Q: The target is an inorganic diphosphatase from Acidobacteriaceae, possibly one domain of it, and enzymes of this family split pyrophosphate into phosphate. The binder is a nanobody. Residues are numbered sequentially along each chain shown, not by an antibody scheme.
Target: MKSLTDPTKLKPINKKDDLLQVIIETPAGSRNKFAYDPDQGIFALKKVLPAGMVFPYDFGFLPQTIAPDGDPLDVLLLMDEPAFPGCAVHARLIGVIEGEQLDGKKKIRNDRCRCCRSQSHVR
Starting nanobody: QVQLVESGGGLVQPGGSLRLSCAASGFTSDIKTMAWFRQAPGKEREGVSWLVIVIGYITYVDSVKDRFTISRHNANNTVYLQMNMLKPEDTAIYYCAARSGLNTDYSESEYAYWGQGTQVTVSS

Co-folded model of the target and the binder:
């Protein structure tokens, strides 16, 4: 029996259409922040948000991509229902979330995050 | 109304290197994938490397893996093809192409925009 597939090795694009394959790390409504731990090959609890705070959307990553910080691109995923850590979701790209970080007077552009909508059915 | 301009071709000895550039201009906001194709004398045009710009996803045809590297400078619409360890078989006209789709379809018919090509000749 083959072991579980390494999610970082999955393809980020559906071959037949313009859909991305997003790997969910933290589901919407979660106070827990989960993330993939490549050293252990599991999704691990990284921290717990302060009381009264939850993740407002499903968050995940695009496998085989590299953001400026060396990690895969983050995805904010609009879904009808929350998924679970490790779930693969096909989604349509609908936007890019760009931000700035100031470190002293140095302006750092952060274009690491993509906004996607899940596609449960092909129209 | 999208224009692609290749540069960087030339004559090089076997084992040498060249760096091709493709600058995109015009109405480029819809372009999501840029690719390099090549056509050797007497052969059909074939894909070489693909870059899905919006997510940074890269693929190569097997024959150039580990020798060629596609890259992009900053967030602009200029892509590069670094070609190392060149062989006489790499001799071809190299074309830059672009499309609005995300997939890495190998078919040239899926690409709407094409440059005029740049000659690469690998010869003693």
């Amino acid at each position: 029996m083959k072991s579980l597939t390494d999610p970082t090795k999955l393809k980020p694009i559906n071959k037949k259409d313009d859909l991305l394959q997003v790997i969910i790390e933290t589901p919407a409504g979660s106070r827990n922040k989960f993330a993939y731990d490549p050293d252990q090959g599991i999704f691990a609890l990284k921290k717990v948000l302060p009381a009264g705070m939850v993740f407002p959307y499903d968050f995940g990553f695009l496998p085989q991509t590299i953001a400026p910080d060396g990690d895969p691109l983050d995805v904010l995923l609009l879904m009808d229902e929350p998924a679970f850590p490790g779930c693969a979701v096909h989604a349509r790209l609908i936007g890019v979330i760009e931000g700035e970080q100031l470190d002293g007077k140095k302006k750092i552009r952060n274009d690491r995050c993509r906004c996607c909508r899940s596609q449960s059915h092909v129209r | 109304q999208v224009q692609l301009v290749e540069s960087g071709g030339g004559l090089v000895q076997p084992g040498g290197s060249l760096r091709l550039s493709c600058a995109a201009s015009g109405f480029t906001s819809d372009i999501k994938t840029m690719a390099w194709f090549r056509q050797a004398p007497g052969k059909e045009r074939e894909g070489v490397s693909w870059l899905v710009i919006v997510i940074g996803y890269i693929t190569y045809v097997d024959s150039v893996k580990d020798r060629f590297t596609i890259s992009r400078h900053n967030a602009n619409n200029t892509v590069y093809l670094q070609m190392n360890m060149l062989k006489p078989e790499d001799t071809a006209i190299y074309y830059c192409a672009a499309r609005s789709g995300l997939n890495t379809d190998y078919s040239e018919s899926e690409y709407a925009y094409w440059g005029q090509g740049t000659q690469v000749t690998v010869s003693s």
Where do they meet?

A: The site joins strand residues (target L20, L93, V96, R114) to loops around K11 to D18, L62 to P68, L73 and D111. It is a greasy patch edged with charge. In the starting model, CDR2 residues V54, I55 and Y57 cover the greasy part, while CDR3 residues L102 and N103 meet target K15, D18 and L20. The structures are computed, and every effect on binding discussed here is a calculated interface score, not a laboratory result.

Q: Round 1 is a single CDR2 mutation, G56R. What does G56 do beforehand?

A: G56 has no steady contact with the target. The mutation is predicted to improve binding, so R56 is carried forward. The arginine forms a salt bridge with target D111, lies against I66, P68 and L73, and shares a backbone hydrogen bond with I66. The likely gain is the pairing of opposite charges, even with target R114 close by and a few contacts lost elsewhere.

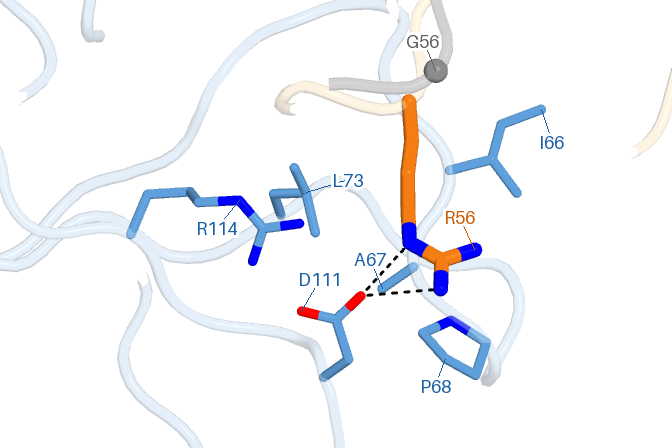
Close-up of G56R, with the old side chain in gray, the new one in orange and target residues including I66, P68, D111 and R114 in blue. Each close-up shows one of several predicted models, with close polar atoms joined by dashes; some don't hold up in repeat predictions, and the text doesn't count them.

Q: Round 2 combines Y57V in CDR2 with G101I and N103L in CDR3. What is at stake?

A: Y57 lies on target P12, I13 and Q64. G101 only grazes D18, and N103 rests on K15 and D17, with its backbone hydrogen-bonded to D18. The triple mutant is expected to be a much weaker binder, and the best design so far stays. The model no longer places these residues reliably, so no new contacts can be read. Losing tyrosine's broad ring may contribute, but the three changes can't be separated.

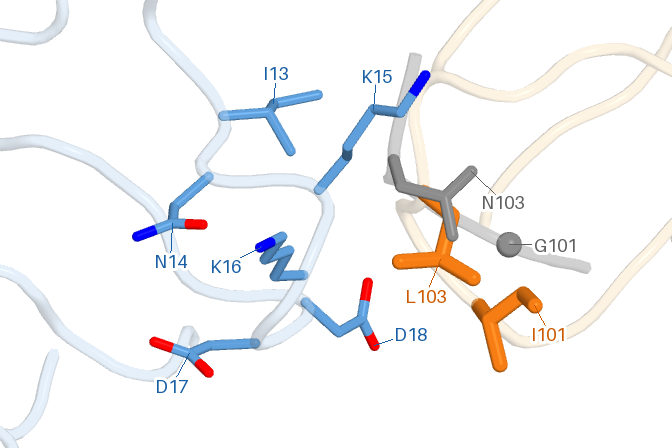
Close-up of N103L and G101I beside target residues I13 to D18.

Q: Round 3 is Y57H alone. Does another ring serve against P12, I13 and Q64?

A: It is predicted to impair binding, so Y57 stays. H57 still touches target P12 and Q64, and its side chain gains a hydrogen bond to the backbone of Q64, but contact with I13 is gone. Histidine is smaller and more polar than tyrosine, and the new bond probably doesn't repay the lost greasy contact.

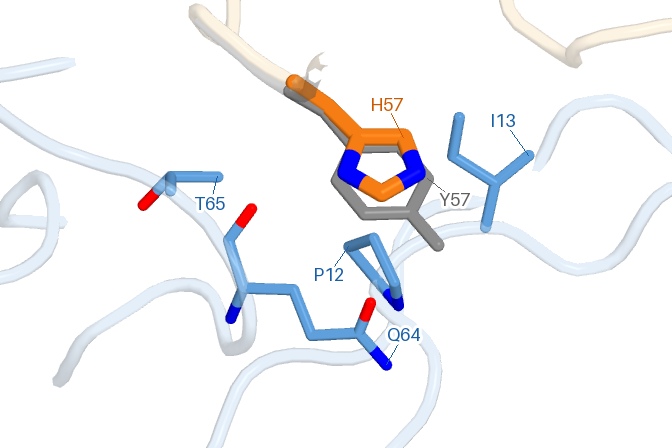
Close-up of Y57H with target residues P12, I13, Q64 and T65.

Q: Round 4 is V54R. What does V54 hold?

A: Its side chain sits against target L93, and its backbone hydrogen-bonds to R114. The mutation is expected to give a far weaker binder, so V54 remains. There is no dependable placement for R54. A likely reason is that a long, positive side chain suits neither greasy L93 nor positive R114.

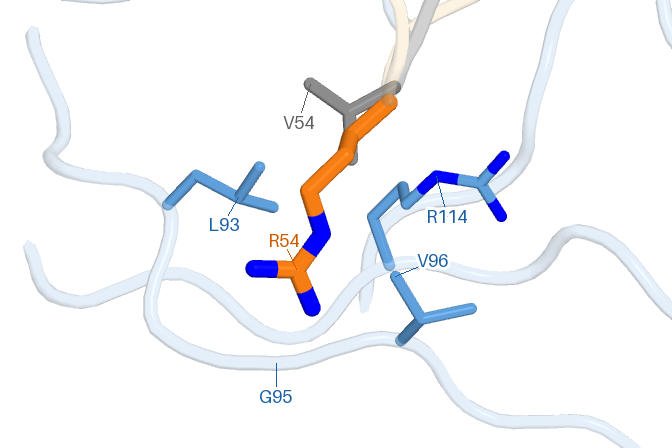
Close-up of V54R with target residues L93, G95, V96 and R114.

Q: Round 5 brings Y57Q, G101Y and L102V together. What do those positions contribute?

A: Y57 covers target P12, I13 and Q64, G101 skims D18, and L102 contacts D18 while its backbone hydrogen-bonds there. Binding is predicted to be severely impaired, and the best design so far is unchanged. The modelled complex is too uncertain to show replacement contacts. Glutamine lacks tyrosine's aromatic face, which may matter, but no single mutation can be blamed.

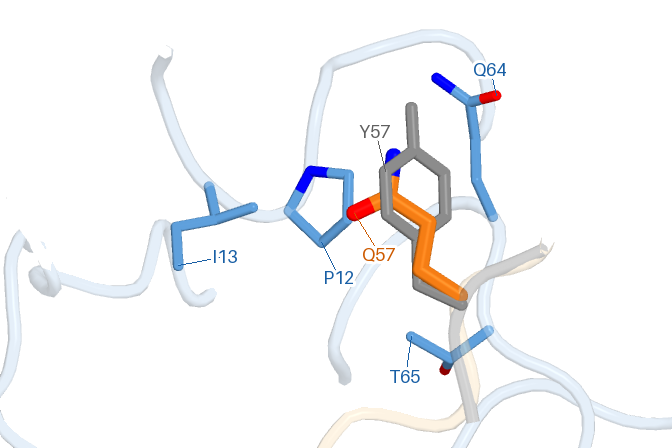
Close-up of Y57Q, laid onto the earlier design's pose, with target residues P12, I13, Q64 and T65.

Q: Round 6 joins I55V, Y57R and L102I. Where does I55 sit?

A: I55 nestles among target P12, I13, L20 and L62, with Y57 and L102 placed as before. This trio is expected to be a much weaker binder and is not kept. Again the pose is unreliable. Putting a charged arginine where tyrosine meets P12 and I13 is a plausible problem, though the shared result doesn't prove it.

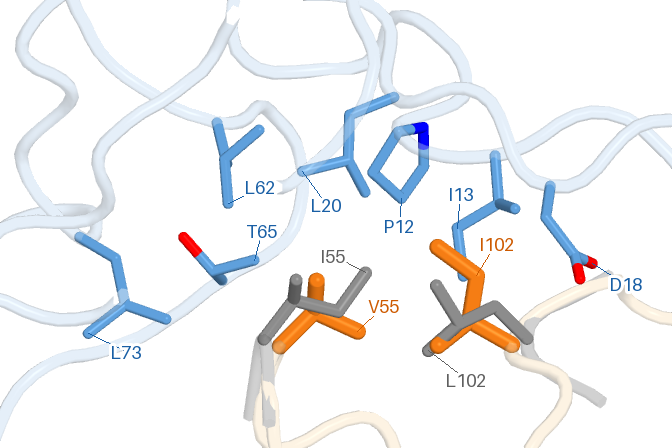
Close-up of I55V and L102I with target residues including P12, I13, D18, L20 and L62.

Q: Round 7 is I55F by itself. Can the same greasy pocket take a ring?

A: The prediction is a large loss of binding, so I55 stays. F55 can't be placed with confidence. Phenylalanine is greasy too, so bulk is the likelier difficulty: the space between P12, I13, L20 and L62 may not admit a flat ring.

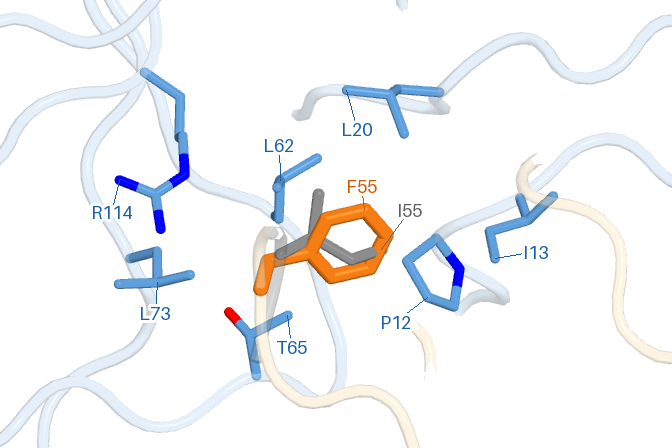
Close-up of I55F with target residues including P12, I13, L20, L62 and R114.

Q: Round 8 makes I55V, G101S and T104G together. What does T104 do?

A: T104's side chain hydrogen-bonds to the backbone of target N14 and K15, and its own backbone bonds with N14. The combination is predicted to impair binding, and the earlier residues are retained. V55 keeps L20 and L62 but loses P12 and I13, S101 still only grazes D18, and G104 merely brushes K15. Glycine has no side chain to replace threonine's bonds, a probable but unisolated cause.

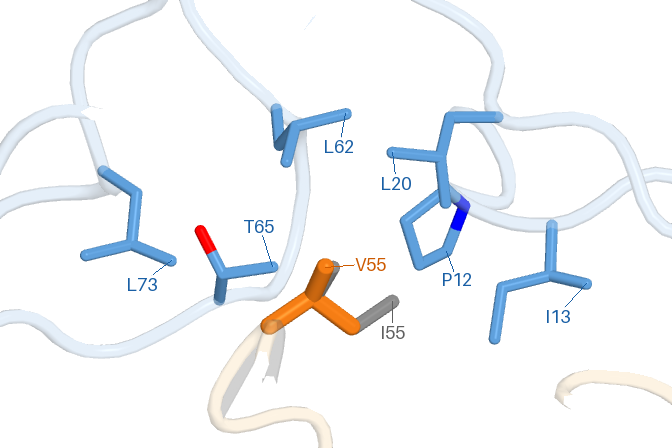
Close-up of I55V with target residues P12, I13, L20, L62, T65 and L73.

Q: Round 9 is V54N, R56K and L102Q. Do these keep the existing contacts?

A: At the outset, V54 meets L93 and R114, R56 pairs with D111, and L102 meets D18. The trio is expected to be a weaker binder, so none of it is adopted. Yet much survives: N54 keeps both of V54's contacts, and K56 keeps the salt bridge and the backbone bond to I66 but loses P68. Q102's side chain now bonds to the backbone of D18. Polar asparagine against greasy L93 may cost something, but the contacts don't settle which change matters.

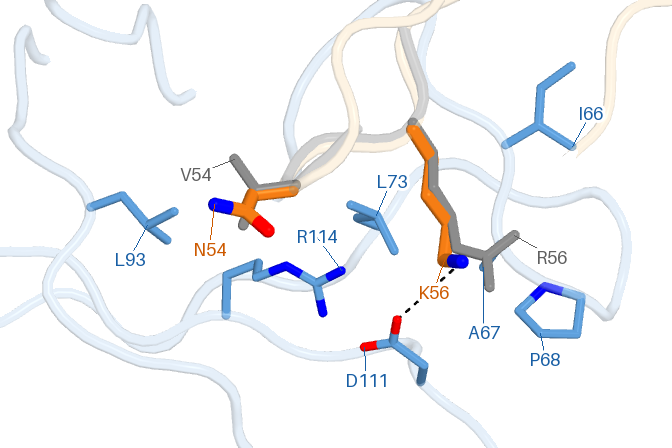
Close-up of R56K and V54N with target residues including I66, P68, L93, D111 and R114.

Q: Round 10 combines I55L, I58L and T104D. What is there to start with?

A: I55 fills the pocket of P12, I13, L20 and L62, I58 has no steady target contact, and T104 bonds with N14 and K15. Together the mutations are predicted to improve binding, and all three are carried forward. D104 forms a salt bridge with target K11, touches I13, N14 and K15, and keeps the backbone bond with N14. L55 retains only L20, and L58 just reaches I66. The new charge pair is the likeliest source of the gain, though it isn't tested alone.

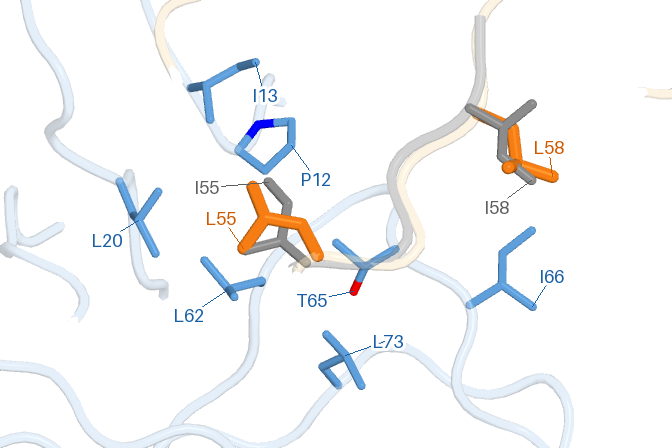
Close-up of I55L and I58L with target residues including P12, I13, L20, L62 and I66.

Q: Round 11 is Y57M, L102N and N103W. What do they replace?

A: They replace Y57 on P12, I13 and Q64, L102 at D18, and N103 on K15 and D17. The result is expected to be a far weaker binder, so the best design so far stands. The new residues have no trustworthy position. Tryptophan is much bulkier than asparagine and may crowd the loop, but the other two changes could be equally responsible.

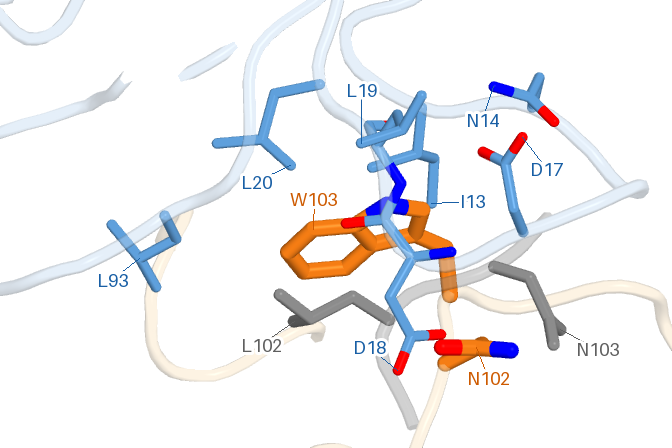
Close-up of N103W and L102N, laid onto the earlier design's pose, with target residues including N14, D17, D18 and L93.

Q: Round 12 is V54I, a slightly larger greasy residue facing L93 and R114. What follows?

A: It is predicted to impair binding, and V54 is kept. I54 holds both contacts and adds target V96, while D104 loses its touch on K15. That small loss hardly explains the result, so the reason stays open.

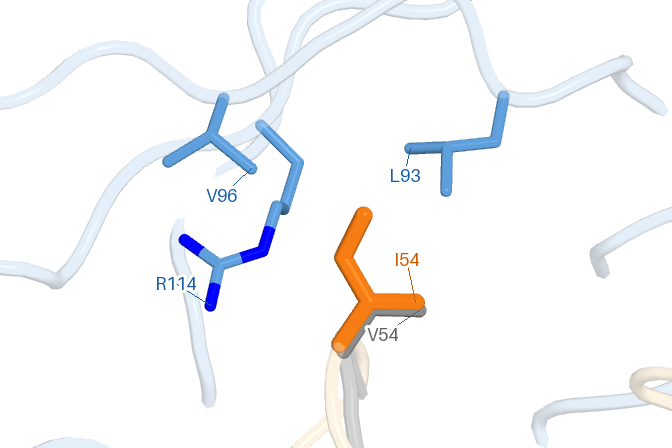
Close-up of V54I with target residues L93, V96 and R114.

Q: Round 13 is Y106H in CDR3. Does Y106 matter?

A: It only skims target I13. Even so, the mutation is predicted to improve binding, and H106 is carried forward. H106 has no steady target contact, and N103 loses D17, so the contacts don't explain the gain.

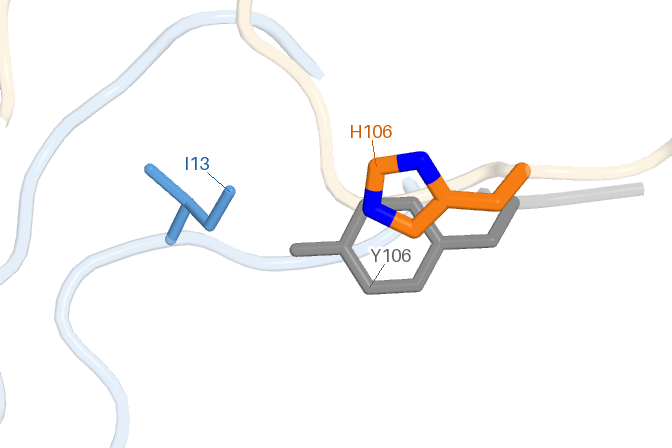
Close-up of Y106H with target residue I13.

Q: Round 14 is R56S. What does R56 hold now?

A: It holds the salt bridge with D111, the backbone bond with I66, and contact with I66 and P68. Replacing it is expected to give a weaker binder, so R56 stays. S56 only grazes Q64, T65 and I66. Serine is short and uncharged, so it can't pair with D111, the probable reason for the loss.

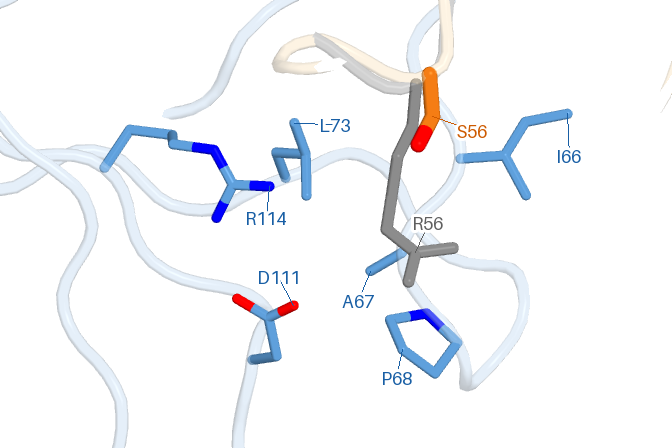
Close-up of R56S with target residues including I66, P68, D111 and R114.

Q: Round 15 is Y111F, in CDR3. Does Y111 reach the target?

A: No, and neither does F111. Predicted binding is essentially unchanged, so the mutation isn't adopted. Elsewhere, L55 and L102 gain I13 and D105 gains K15, while L102 and N103 lose their backbone bonds to D18. These shifts may roughly cancel.

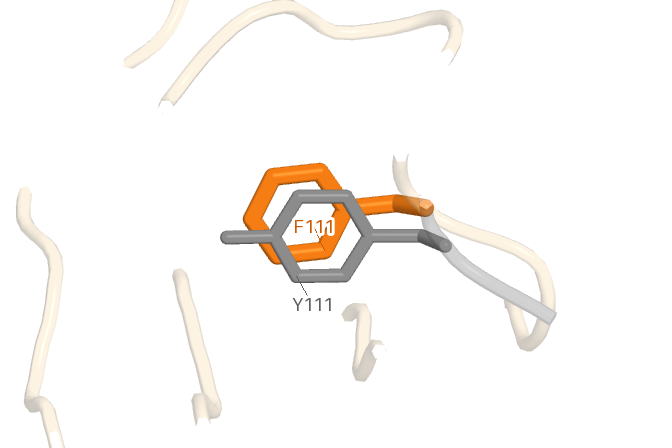
Close-up of Y111F, with no target residue near enough to be drawn.

Q: Round 16 joins L55H, R56Y and N103K. What do the present residues do?

A: L55 sits on L20, R56 pairs with D111, and N103 touches K15 and bonds through its backbone to D18. Binding is predicted to be badly impaired, and all three mutations are dropped. No reliable pose emerges. Losing the D111 charge pair and bringing a lysine toward K15 are both plausible faults, but they can't be told apart.

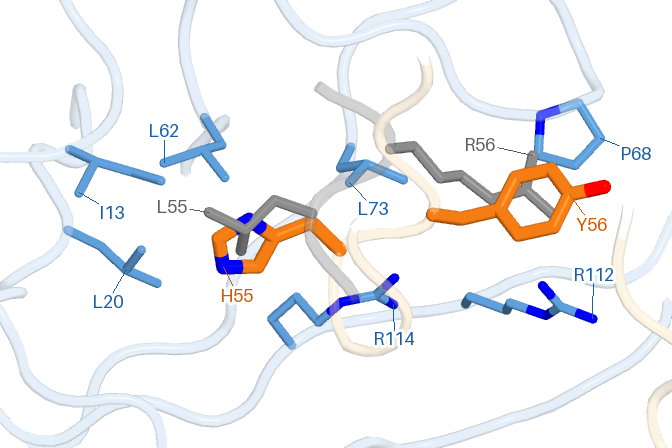
Close-up of R56Y and L55H with target residues including I13, L20, P68 and R114.

Q: Which design is best at the end?

A: It carries G56R, I55L, I58L, T104D and Y106H, and is predicted to bind far better than the start.
Final nanobody: QVQLVESGGGLVQPGGSLRLSCAASGFTSDIKTMAWFRQAPGKEREGVSWLVIVLRYLTYVDSVKDRFTISRHNANNTVYLQMNMLKPEDTAIYYCAARSGLNDDHSESEYAYWGQGTQVTVSS

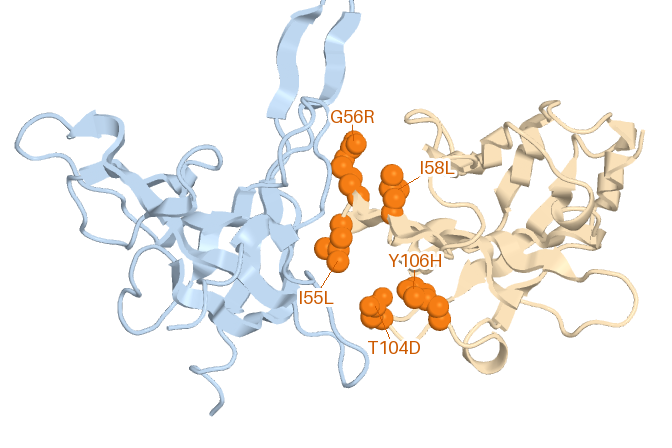
The whole final complex, with the target in pale blue, the binder in pale orange and the side chains that differ from the start as orange spheres.

Q: What does this target want from a binder?

A: The predictions favor a greasy CDR2 centre flanked by well-placed charges. At 54, facing target L93 and R114, they favor valine; arginine alone is much worse, and even isoleucine loses. At 55, near L20, a compact aliphatic residue looks best: phenylalanine alone fails badly, while leucine succeeds only in company. At 56, arginine suits D111, and serine alone loses. Lysine keeps the charge pair but appears only in a weaker combination. At 57, tyrosine suits P12, I13 and Q64, and histidine alone is worse.

In CDR3, aspartate at 104 probably helps by pairing with K11, though it arrives with two other mutations. L102 and N103 are best left alone, since every combination changing them loses, but neither is tested singly. Histidine at 106 helps for reasons the contacts don't show, and 111 tolerates phenylalanine. The main things to avoid are bulk at 55, positive charge at 54, and losing the charge partner of D111.